Substitutions in a nanobody against a transcriptional regulator

The binder covers a mostly helical surface of a transcriptional regulator, where aromatic and aliphatic side chains lie among glutamines, asparagines and charged residues.

The target sequence, which may be one domain of the protein: MEFKDNIPIYFQIEQYLYRQIVMGKIKAGEKIPSVRKLALELTVNVNTVQRALQEMNAQGILYTKRGEGNFVTEDTELLTKTKQALINNELDEFVQNMKKLGVKEDSLVSVLENYLKQSEGQDE

The starting nanobody: EVQLVESGGGLVQPGRSLTLSCAASGFTVSNYGMGWYRQAPGKQRELVAAIWLGRTNYADSVKGRFTISRDNAKNSIYLQMNSLRPEDTALYYCAALSFATLRTYWGQGTQVTVSS

Structure prediction before any mutation:
């Protein structure tokens, strides 16, 4: 994982884990990798991982079982809202990038529709 | 185009209060990790407060004195700064973190000076 210099590393670890959860790589109620394993995988200090997990716990996306580690919340409404926010962030970035390329906002639906038809290999 | 415009900075005496505002355009604030950062002369930029999914996080140095809030209808975030200290003197930046790209969008900053 590559980190941006001007964003706290613990916050970037949070965003990485949010994405893993939203993508279904770590499911509701499932145990996340240990602090030590995450620190090795992400090549970061153990204390920085601990801070990221503490923030996610405070946000409700993780809960801790003493002596067992950290687990993804079973609050499916919160997980759904998190996924929706991530999708909407992707859409905001897409719209901004298309406008920079000169695509007008009222053309975006047709541009995307045509692209998807080509990607699906439709015969018509 | 993404824009963040801070306002509300100024010169205030210690112990007084100030409210910073940040108006966002070109994106929806609830879809981003929103926050306030500050940079004092000769120091690195540091996170002051952040808000995501209705949850808030604060630097230890401002807990109990500062409050971040978000108004989705006005597409804005705020920082209520109470009990201001000379150590709070800094250029304050509004920031939006994109979860898709991990890119941070920055405002131009608004100066807060706490002095007798």
């Amino acid at each position: 994982m590559e980190f941006k210099d001007n964003i706290p590393i613990y916050f970037q670890i949070e965003q990485y884990l949010y994405r893993q959860i939203v993508m279904g790589k770590i499911k509701a109620g499932e145990k996340i990798p240990s602090v030590r394993k995450l620190a090795l995988e992400l090549t970061v200090n153990v204390n920085t991982v601990q801070r990221a997990l503490q923030e996610m716990n405070a946000q409700g996306i993780l809960y801790t079982k003493r002596g067992e580690g950290n687990f993804v919340t079973e609050d499916t409404e919160l997980l759904t809202k998190t996924k929706q926010a991530l999708i909407n962030n992707e859409l905001d970035e897409f719209v901004q990038n298309m406008k920079k390329l000169g695509v007008k906002e009222d053309s975006l639906v047709s541009v995307l529709e045509n692209y998807l038809k080509q990607s699906e290999g439709q015969d018509e | 185009e993404v824009q963040l415009v801070e306002s509300g900075g100024g010169l205030v005496q210690p112990g007084r209060s100030l409210t910073l505002s940040c108006a966002a355009s070109g994106f929806t604030v609830s879809n981003y990790g929103m926050g306030w950062y500050r940079q004092a002369p000769g120091k690195q930029r540091e996170l002051v407060a952040a808000i995501w999914l209705g949850r808030t996080n604060y630097a230890d140095s401002v807990k109990g004195r500062f409050t971040i809030s978000r108004d989705n209808a006005k597409n804005s975030i705020y920082l209520q700064m109470n009990s201001l200290r000379p150590e709070d003197t800094a250029l304050y930046y509004c920031a939006a973190l994109s979860f898709a790209t991990l890119r941070t969008y920055w405002g131009q900053g608004t100066q807060v000076t706490v002095s007798s």

Numbering runs sequentially along each chain, without an antibody scheme. The structures are computer models and the effects on binding are predicted from them, so nothing here is measured. Each round makes one substitution in the incumbent, the best design so far, and only an improvement is carried forward. Contacts are described from binder residue to target partner, and CDR1, CDR2 and CDR3 are the binder's variable loops.

What does Trp52Phe do in CDR2, where tryptophan rests against the target's Tyr18 and Ala85? It is predicted to be neutral. The smaller ring keeps Ala85 but leaves Tyr18, and the loop's hydrogen bonds to Glu55 and Gln59 disappear. New packing against the target's Ile7 and Pro8 may compensate.

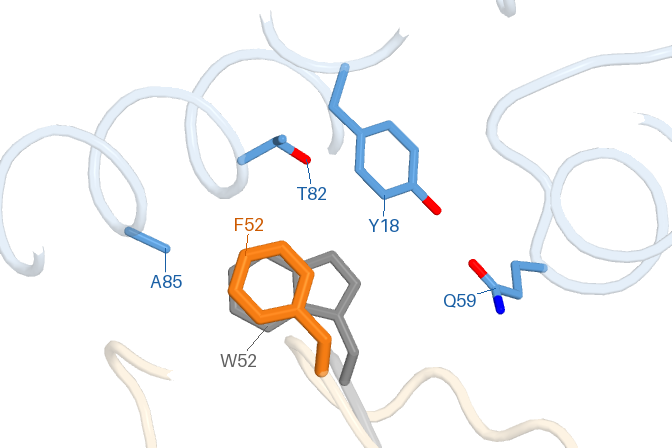
Trp52Phe, with the old side chain gray, the new one orange, and target Tyr18, Gln59, Thr82 and Ala85 blue. In every panel, a dashed line is a polar contact in that particular model; some don't hold up in repeat predictions, and the text doesn't count them.

How does Ala100Val fare in CDR3, where alanine touches the target's Asn89 and Glu90 and hydrogen-bonds to Asn89 through its backbone? The predicted effect is neutral. Valine repeats those contacts, so its extra carbons seem to add little.

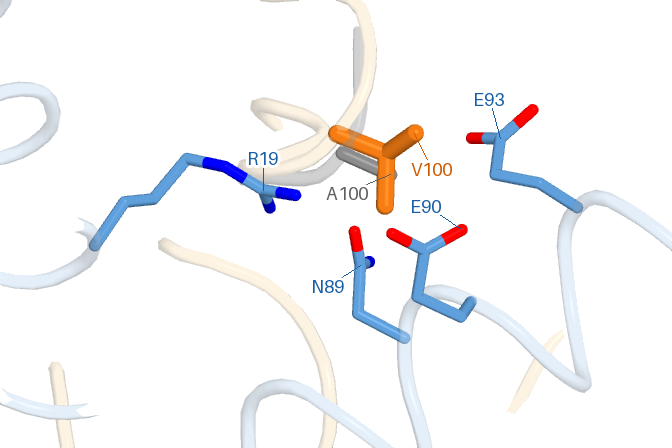
Ala100Val beside target Arg19, Asn89, Glu90 and Glu93.

What follows from Arg55Gly, which removes a CDR2 side chain that lies against the target's Gln59 and hydrogen-bonds to its backbone? It is predicted to be beneficial, giving a new incumbent. Glycine only grazes Gln59, while the binder's Leu47 gains contact with Pro8 and its Phe99 with Asn89. A more flexible loop may let the binder settle better.

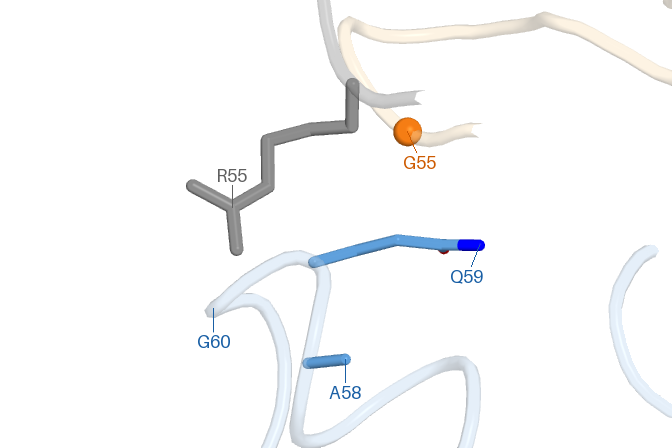
Arg55Gly near target Ala58, Gln59 and Gly60.

What happens with Phe99Gln in CDR3, where the ring meets the target's Gln15, Leu86 and Asn89? This round is predicted to be neutral. Glutamine keeps the backbone bond to Asn89 and adds a hydrogen bond to Gln15, perhaps making up for lost packing.

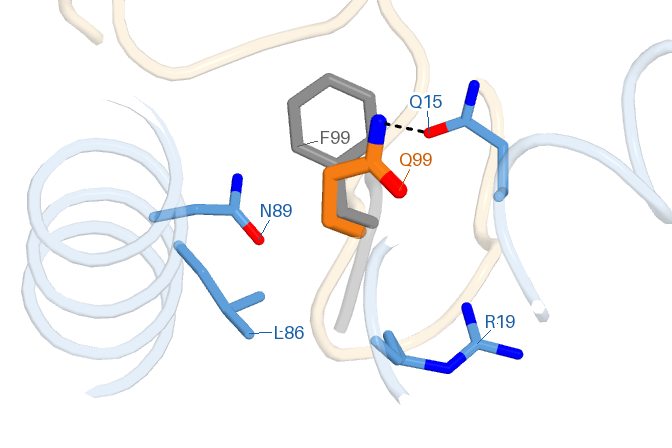
Phe99Gln among target Gln15, Arg19, Leu86 and Asn89.

What does Asn31Thr change in CDR1? Asparagine contacts the target's Asn88 and Asn89, hydrogen-bonding to Asp92 and, through its backbone, to Asn89. The substitution is predicted to be strongly deleterious. The variant cannot be placed reliably on the target, so its contacts are unknown. Short, branched threonine may be unable to sustain that polar network.

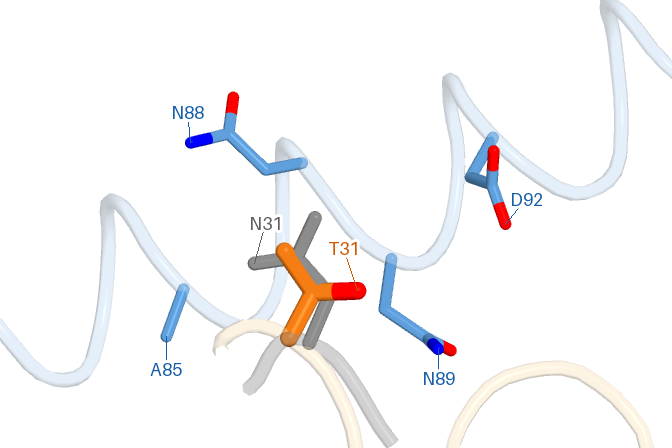
Asn31Thr with target Ala85, Asn88, Asn89 and Asp92.

How does Leu97Phe affect a CDR3 position that touches the target's Ile7, Phe11 and Gln15? The prediction is neutral. Phenylalanine retains only Gln15, but the binder's Ala50 now meets Phe11, possibly offsetting the loss.

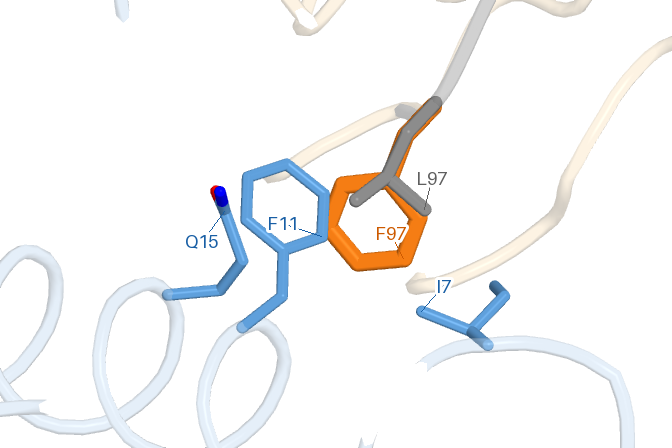
Leu97Phe beside target Ile7, Phe11 and Gln15.

What does Phe99Ile do in place of the ring that lies against the target's Gln15, Leu86 and Asn89? The change is predicted to be deleterious. Isoleucine keeps Leu86 and Asn89 and adds a backbone bond to Arg19, but leaves Gln15, and the binder's Thr28 loses its backbone bond to Asp92. Phenylalanine and glutamine both reach Gln15, which suggests that this contact matters.

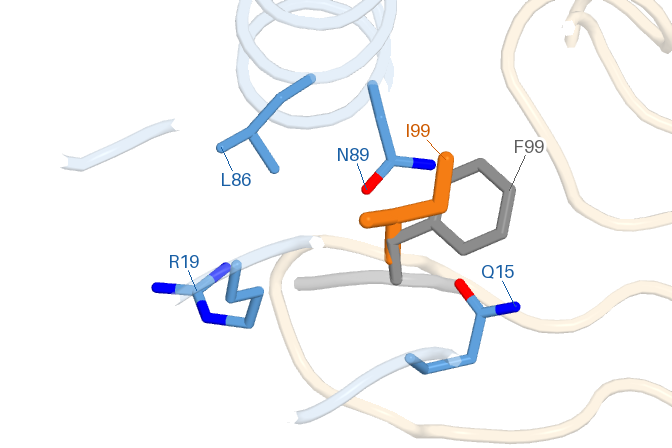
Phe99Ile among target Gln15, Arg19, Leu86 and Asn89.

What comes of Gly26Asp in CDR1, where glycine just brushes the target's Gln96? It is predicted to be neutral. Aspartate hardly reaches Gln96 or the target's Lys99, so its charge probably sits too far out to matter.

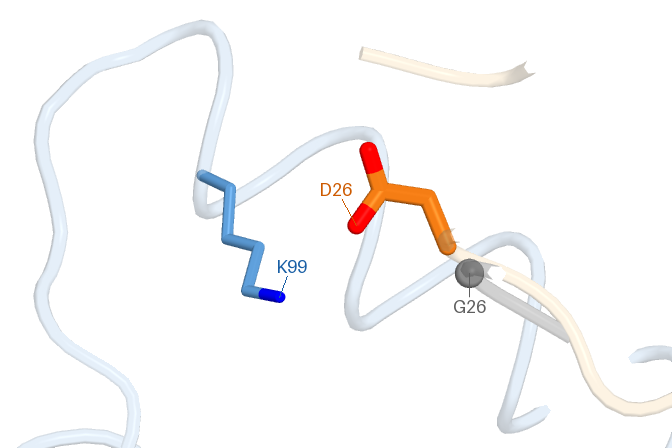
Gly26Asp near target Lys99.

What about Thr104Ile in CDR3, where threonine has only a glancing contact with the target's Ile7? The substitution is predicted to be beneficial and is carried forward. Isoleucine has no consistent partner in this model, so its own contacts do not explain the gain. The effect may be indirect: the binder's Trp52 gains a hydrogen bond to Tyr18 and packing against Gln59 and Ala85, although some packing is lost elsewhere.

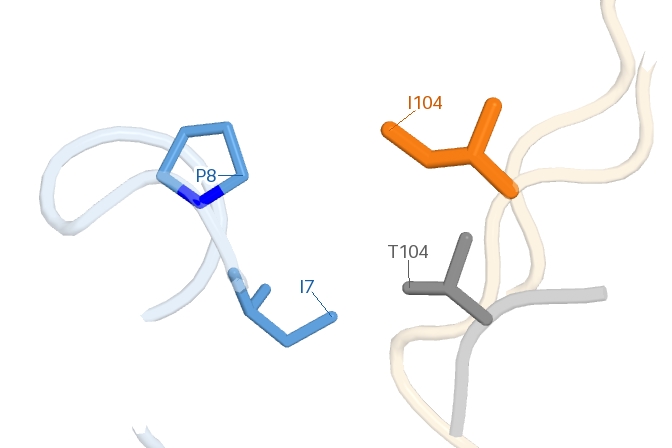
Thr104Ile near target Ile7 and Pro8.

How does Phe27Tyr fare, adding a hydroxyl to a CDR1 ring that leans on the target's Asp92? It is predicted to be deleterious. Tyrosine still touches Asp92, but the binder's Tyr32 loses its hydrogen bond to Gln96, as does Trp52 to Tyr18. Accommodating the hydroxyl may shift the loops.

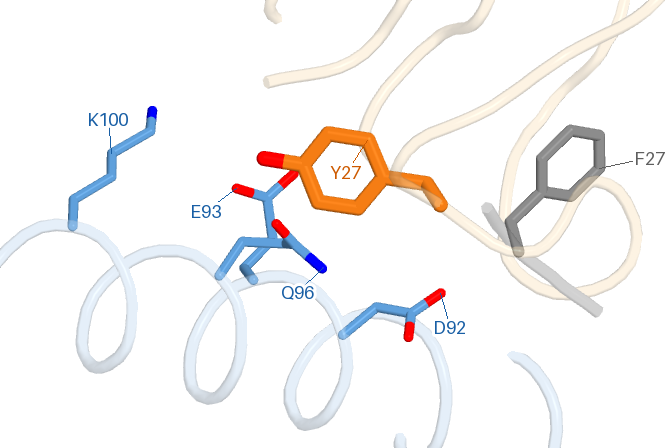
Phe27Tyr with target Asp92, Glu93, Gln96 and Lys100.

What happens with Gly33Leu in CDR1, where glycine has no lasting contact with the target? This substitution is predicted to be strongly beneficial, and the variant becomes the incumbent. Leucine reaches the target's Phe11, and the binder's Trp52 picks up Leu86, although its Leu102 leaves Ile7. The hydrophobic side chain probably fills a gap beside the target's aromatic ring.

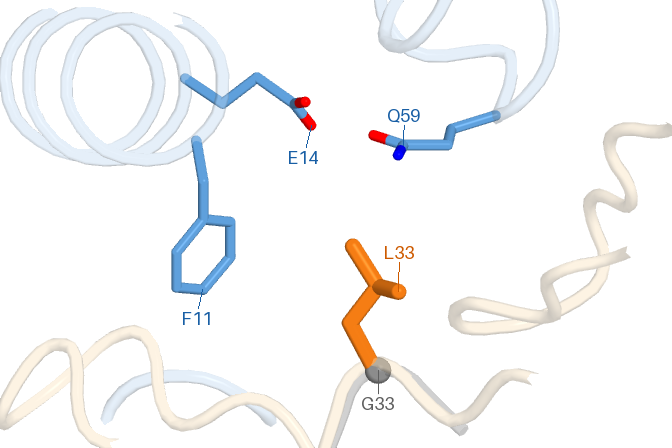
Gly33Leu near target Phe11, Glu14 and Gln59.

How does Leu102Val affect CDR3, where leucine sits against the target's Lys4, Phe11, Gln12 and Gln15? A neutral effect is predicted. Valine keeps these partners and adds Ile7, so a smaller aliphatic group appears to serve equally well.

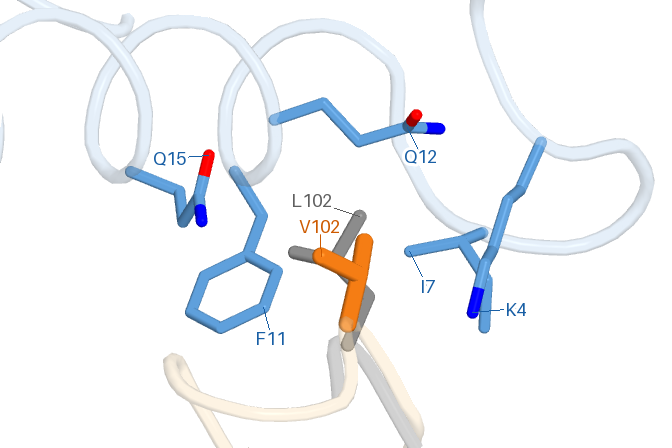
Leu102Val among target Lys4, Ile7, Phe11, Gln12 and Gln15.

What if Leu102Tyr replaces that same leucine, between the target's Lys4, Phe11, Gln12 and Gln15? Tyrosine is predicted to be deleterious. It gains Ile7 and a hydrogen bond to Gln15 but gives up Phe11. Elsewhere, CDR2 forms backbone bonds to Gln59, while hydrogen bonds to the target's Tyr18 and Arg19 are lost. The larger ring may push the binder into a less favorable position.

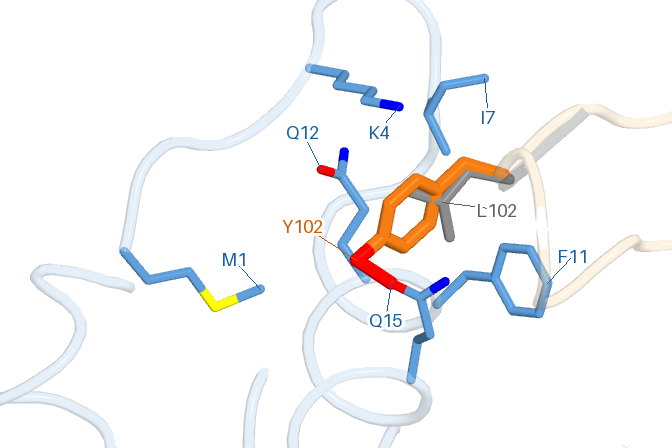
Leu102Tyr among target Met1, Lys4, Ile7, Phe11, Gln12 and Gln15.

What follows from Phe99Ser, now that the incumbent's ring lies among the target's Phe11, Glu14, Gln15, Tyr18 and Leu86? The predicted effect is strongly deleterious. Serine hydrogen-bonds to Asn89 and, through its backbone, to Arg19, but its packing shrinks to Gln15 alone. The binder's Trp52 also loses its bond to Tyr18. So small a side chain probably leaves much of the pocket empty.

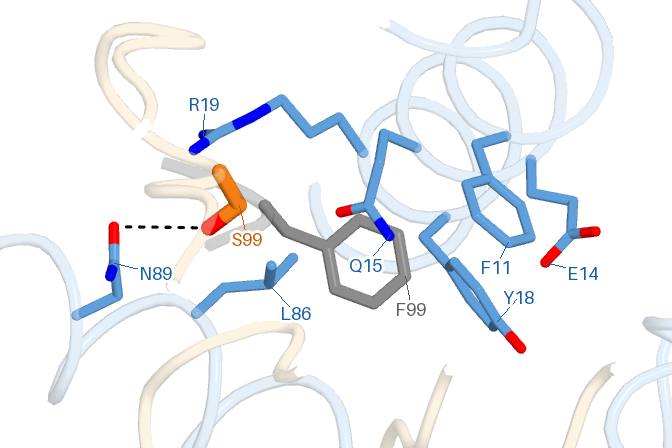
Phe99Ser with target Phe11, Glu14, Gln15, Tyr18, Arg19, Leu86 and Asn89.

What does Thr101His do in CDR3, where threonine touches the target's Glu93 and makes a backbone hydrogen bond to Lys4? It is predicted to be deleterious. Histidine keeps both contacts, so they do not account for the result. Its bulk may disturb the wider fit, since the binder's Tyr32 no longer packs against Glu93, nor Trp52 against Leu86.

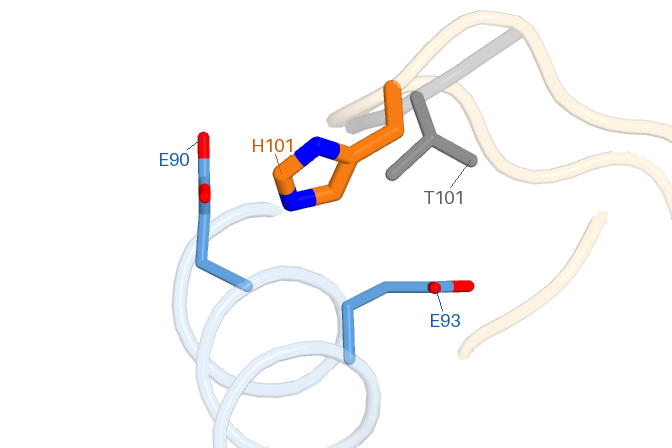
Thr101His beside target Glu90 and Glu93.

How does Leu102Glu fare, placing a charge where leucine meets the target's Lys4, Phe11, Gln12 and Gln15? This round is predicted to be deleterious. Glutamate forms a salt bridge with Lys4 and stays against Gln15, but leaves Phe11 and Gln12. Hydrogen bonds rearrange elsewhere, and those from the binder's Asn31 backbone to Asn89 and from Trp52 to Tyr18 are lost. The salt bridge apparently cannot replace nonpolar contact with Phe11, which tyrosine also lacks.

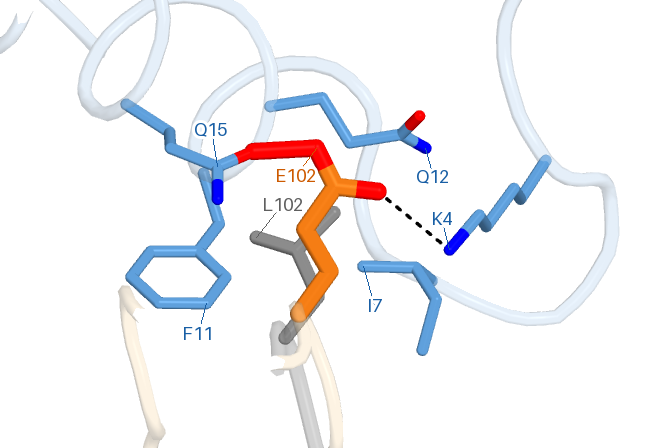
Leu102Glu among target Lys4, Ile7, Phe11, Gln12 and Gln15.

What comes of Leu97Ala in CDR3, where leucine now touches only the target's Phe11? The substitution is predicted to be neutral. Alanine still reaches Phe11, and contact with the target's Ile7 passes from the binder's Ile104 to its Leu102. With phenylalanine also tolerated earlier, size seems to matter little here.

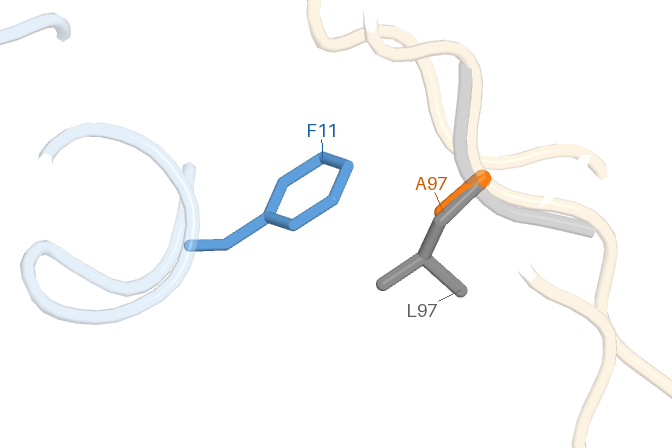
Leu97Ala beside target Phe11.

What does Phe99Leu change, where the ring contacts the target's Phe11, Glu14, Gln15, Tyr18 and Leu86? Leucine is predicted to be deleterious. It keeps most of these partners and a backbone bond to Gln15, but loses packing against Gln15 and the backbone bond to Asn89. The binder's Ser98 also loses its hydrogen bond to Glu93. As with isoleucine, hydrophobicity alone seems insufficient without the ring's shape and reach.

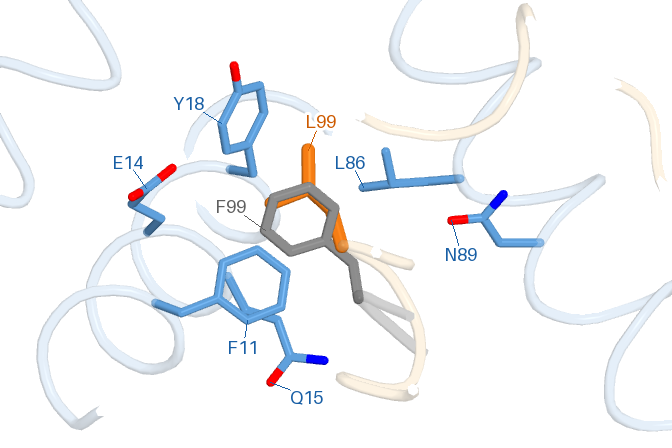
Phe99Leu with target Phe11, Glu14, Gln15, Tyr18, Leu86 and Asn89.

The best design overall is Gly33Leu + Arg55Gly + Thr104Ile, a combination predicted to be strongly beneficial relative to the start, with a confidently modelled interface.

Its sequence: EVQLVESGGGLVQPGRSLTLSCAASGFTVSNYLMGWYRQAPGKQRELVAAIWLGGTNYADSVKGRFTISRDNAKNSIYLQMNSLRPEDTALYYCAALSFATLRIYWGQGTQVTVSS

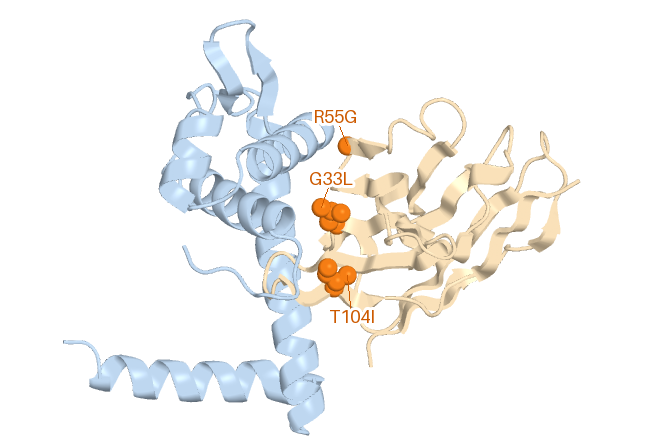
The final complex, with the target pale blue, the binder pale orange, and the side chains that differ from the start as orange spheres.

Against this target, the predictions favor a binder that covers the target's Phe11 with nonpolar side chains. That means leucine at binder position 33, leucine or valine at 102, and phenylalanine at 99, which also spans the target's Gln15, Tyr18 and Leu86. Glutamine matches it at 99, but is tried only before Leu33 is present. Glycine at 55 and isoleucine at 104 are also favored, perhaps indirectly, although Ile104 does touch the target's Ile7 in the final model.

The predictions also favor keeping the polar network along the target's Asn89, Asp92 and Glu93. The binder's Asn31 appears important there, joined in the model by Tyr32, Ser98 and Tyr105, which are not varied. Binder positions 26, 52, 97 and 100 tolerate the substitutions tried without gaining from them. The choices to avoid are threonine at 31 and serine at 99 above all, followed by isoleucine or leucine at 99, tyrosine or glutamate at 102, tyrosine at 27 and histidine at 101.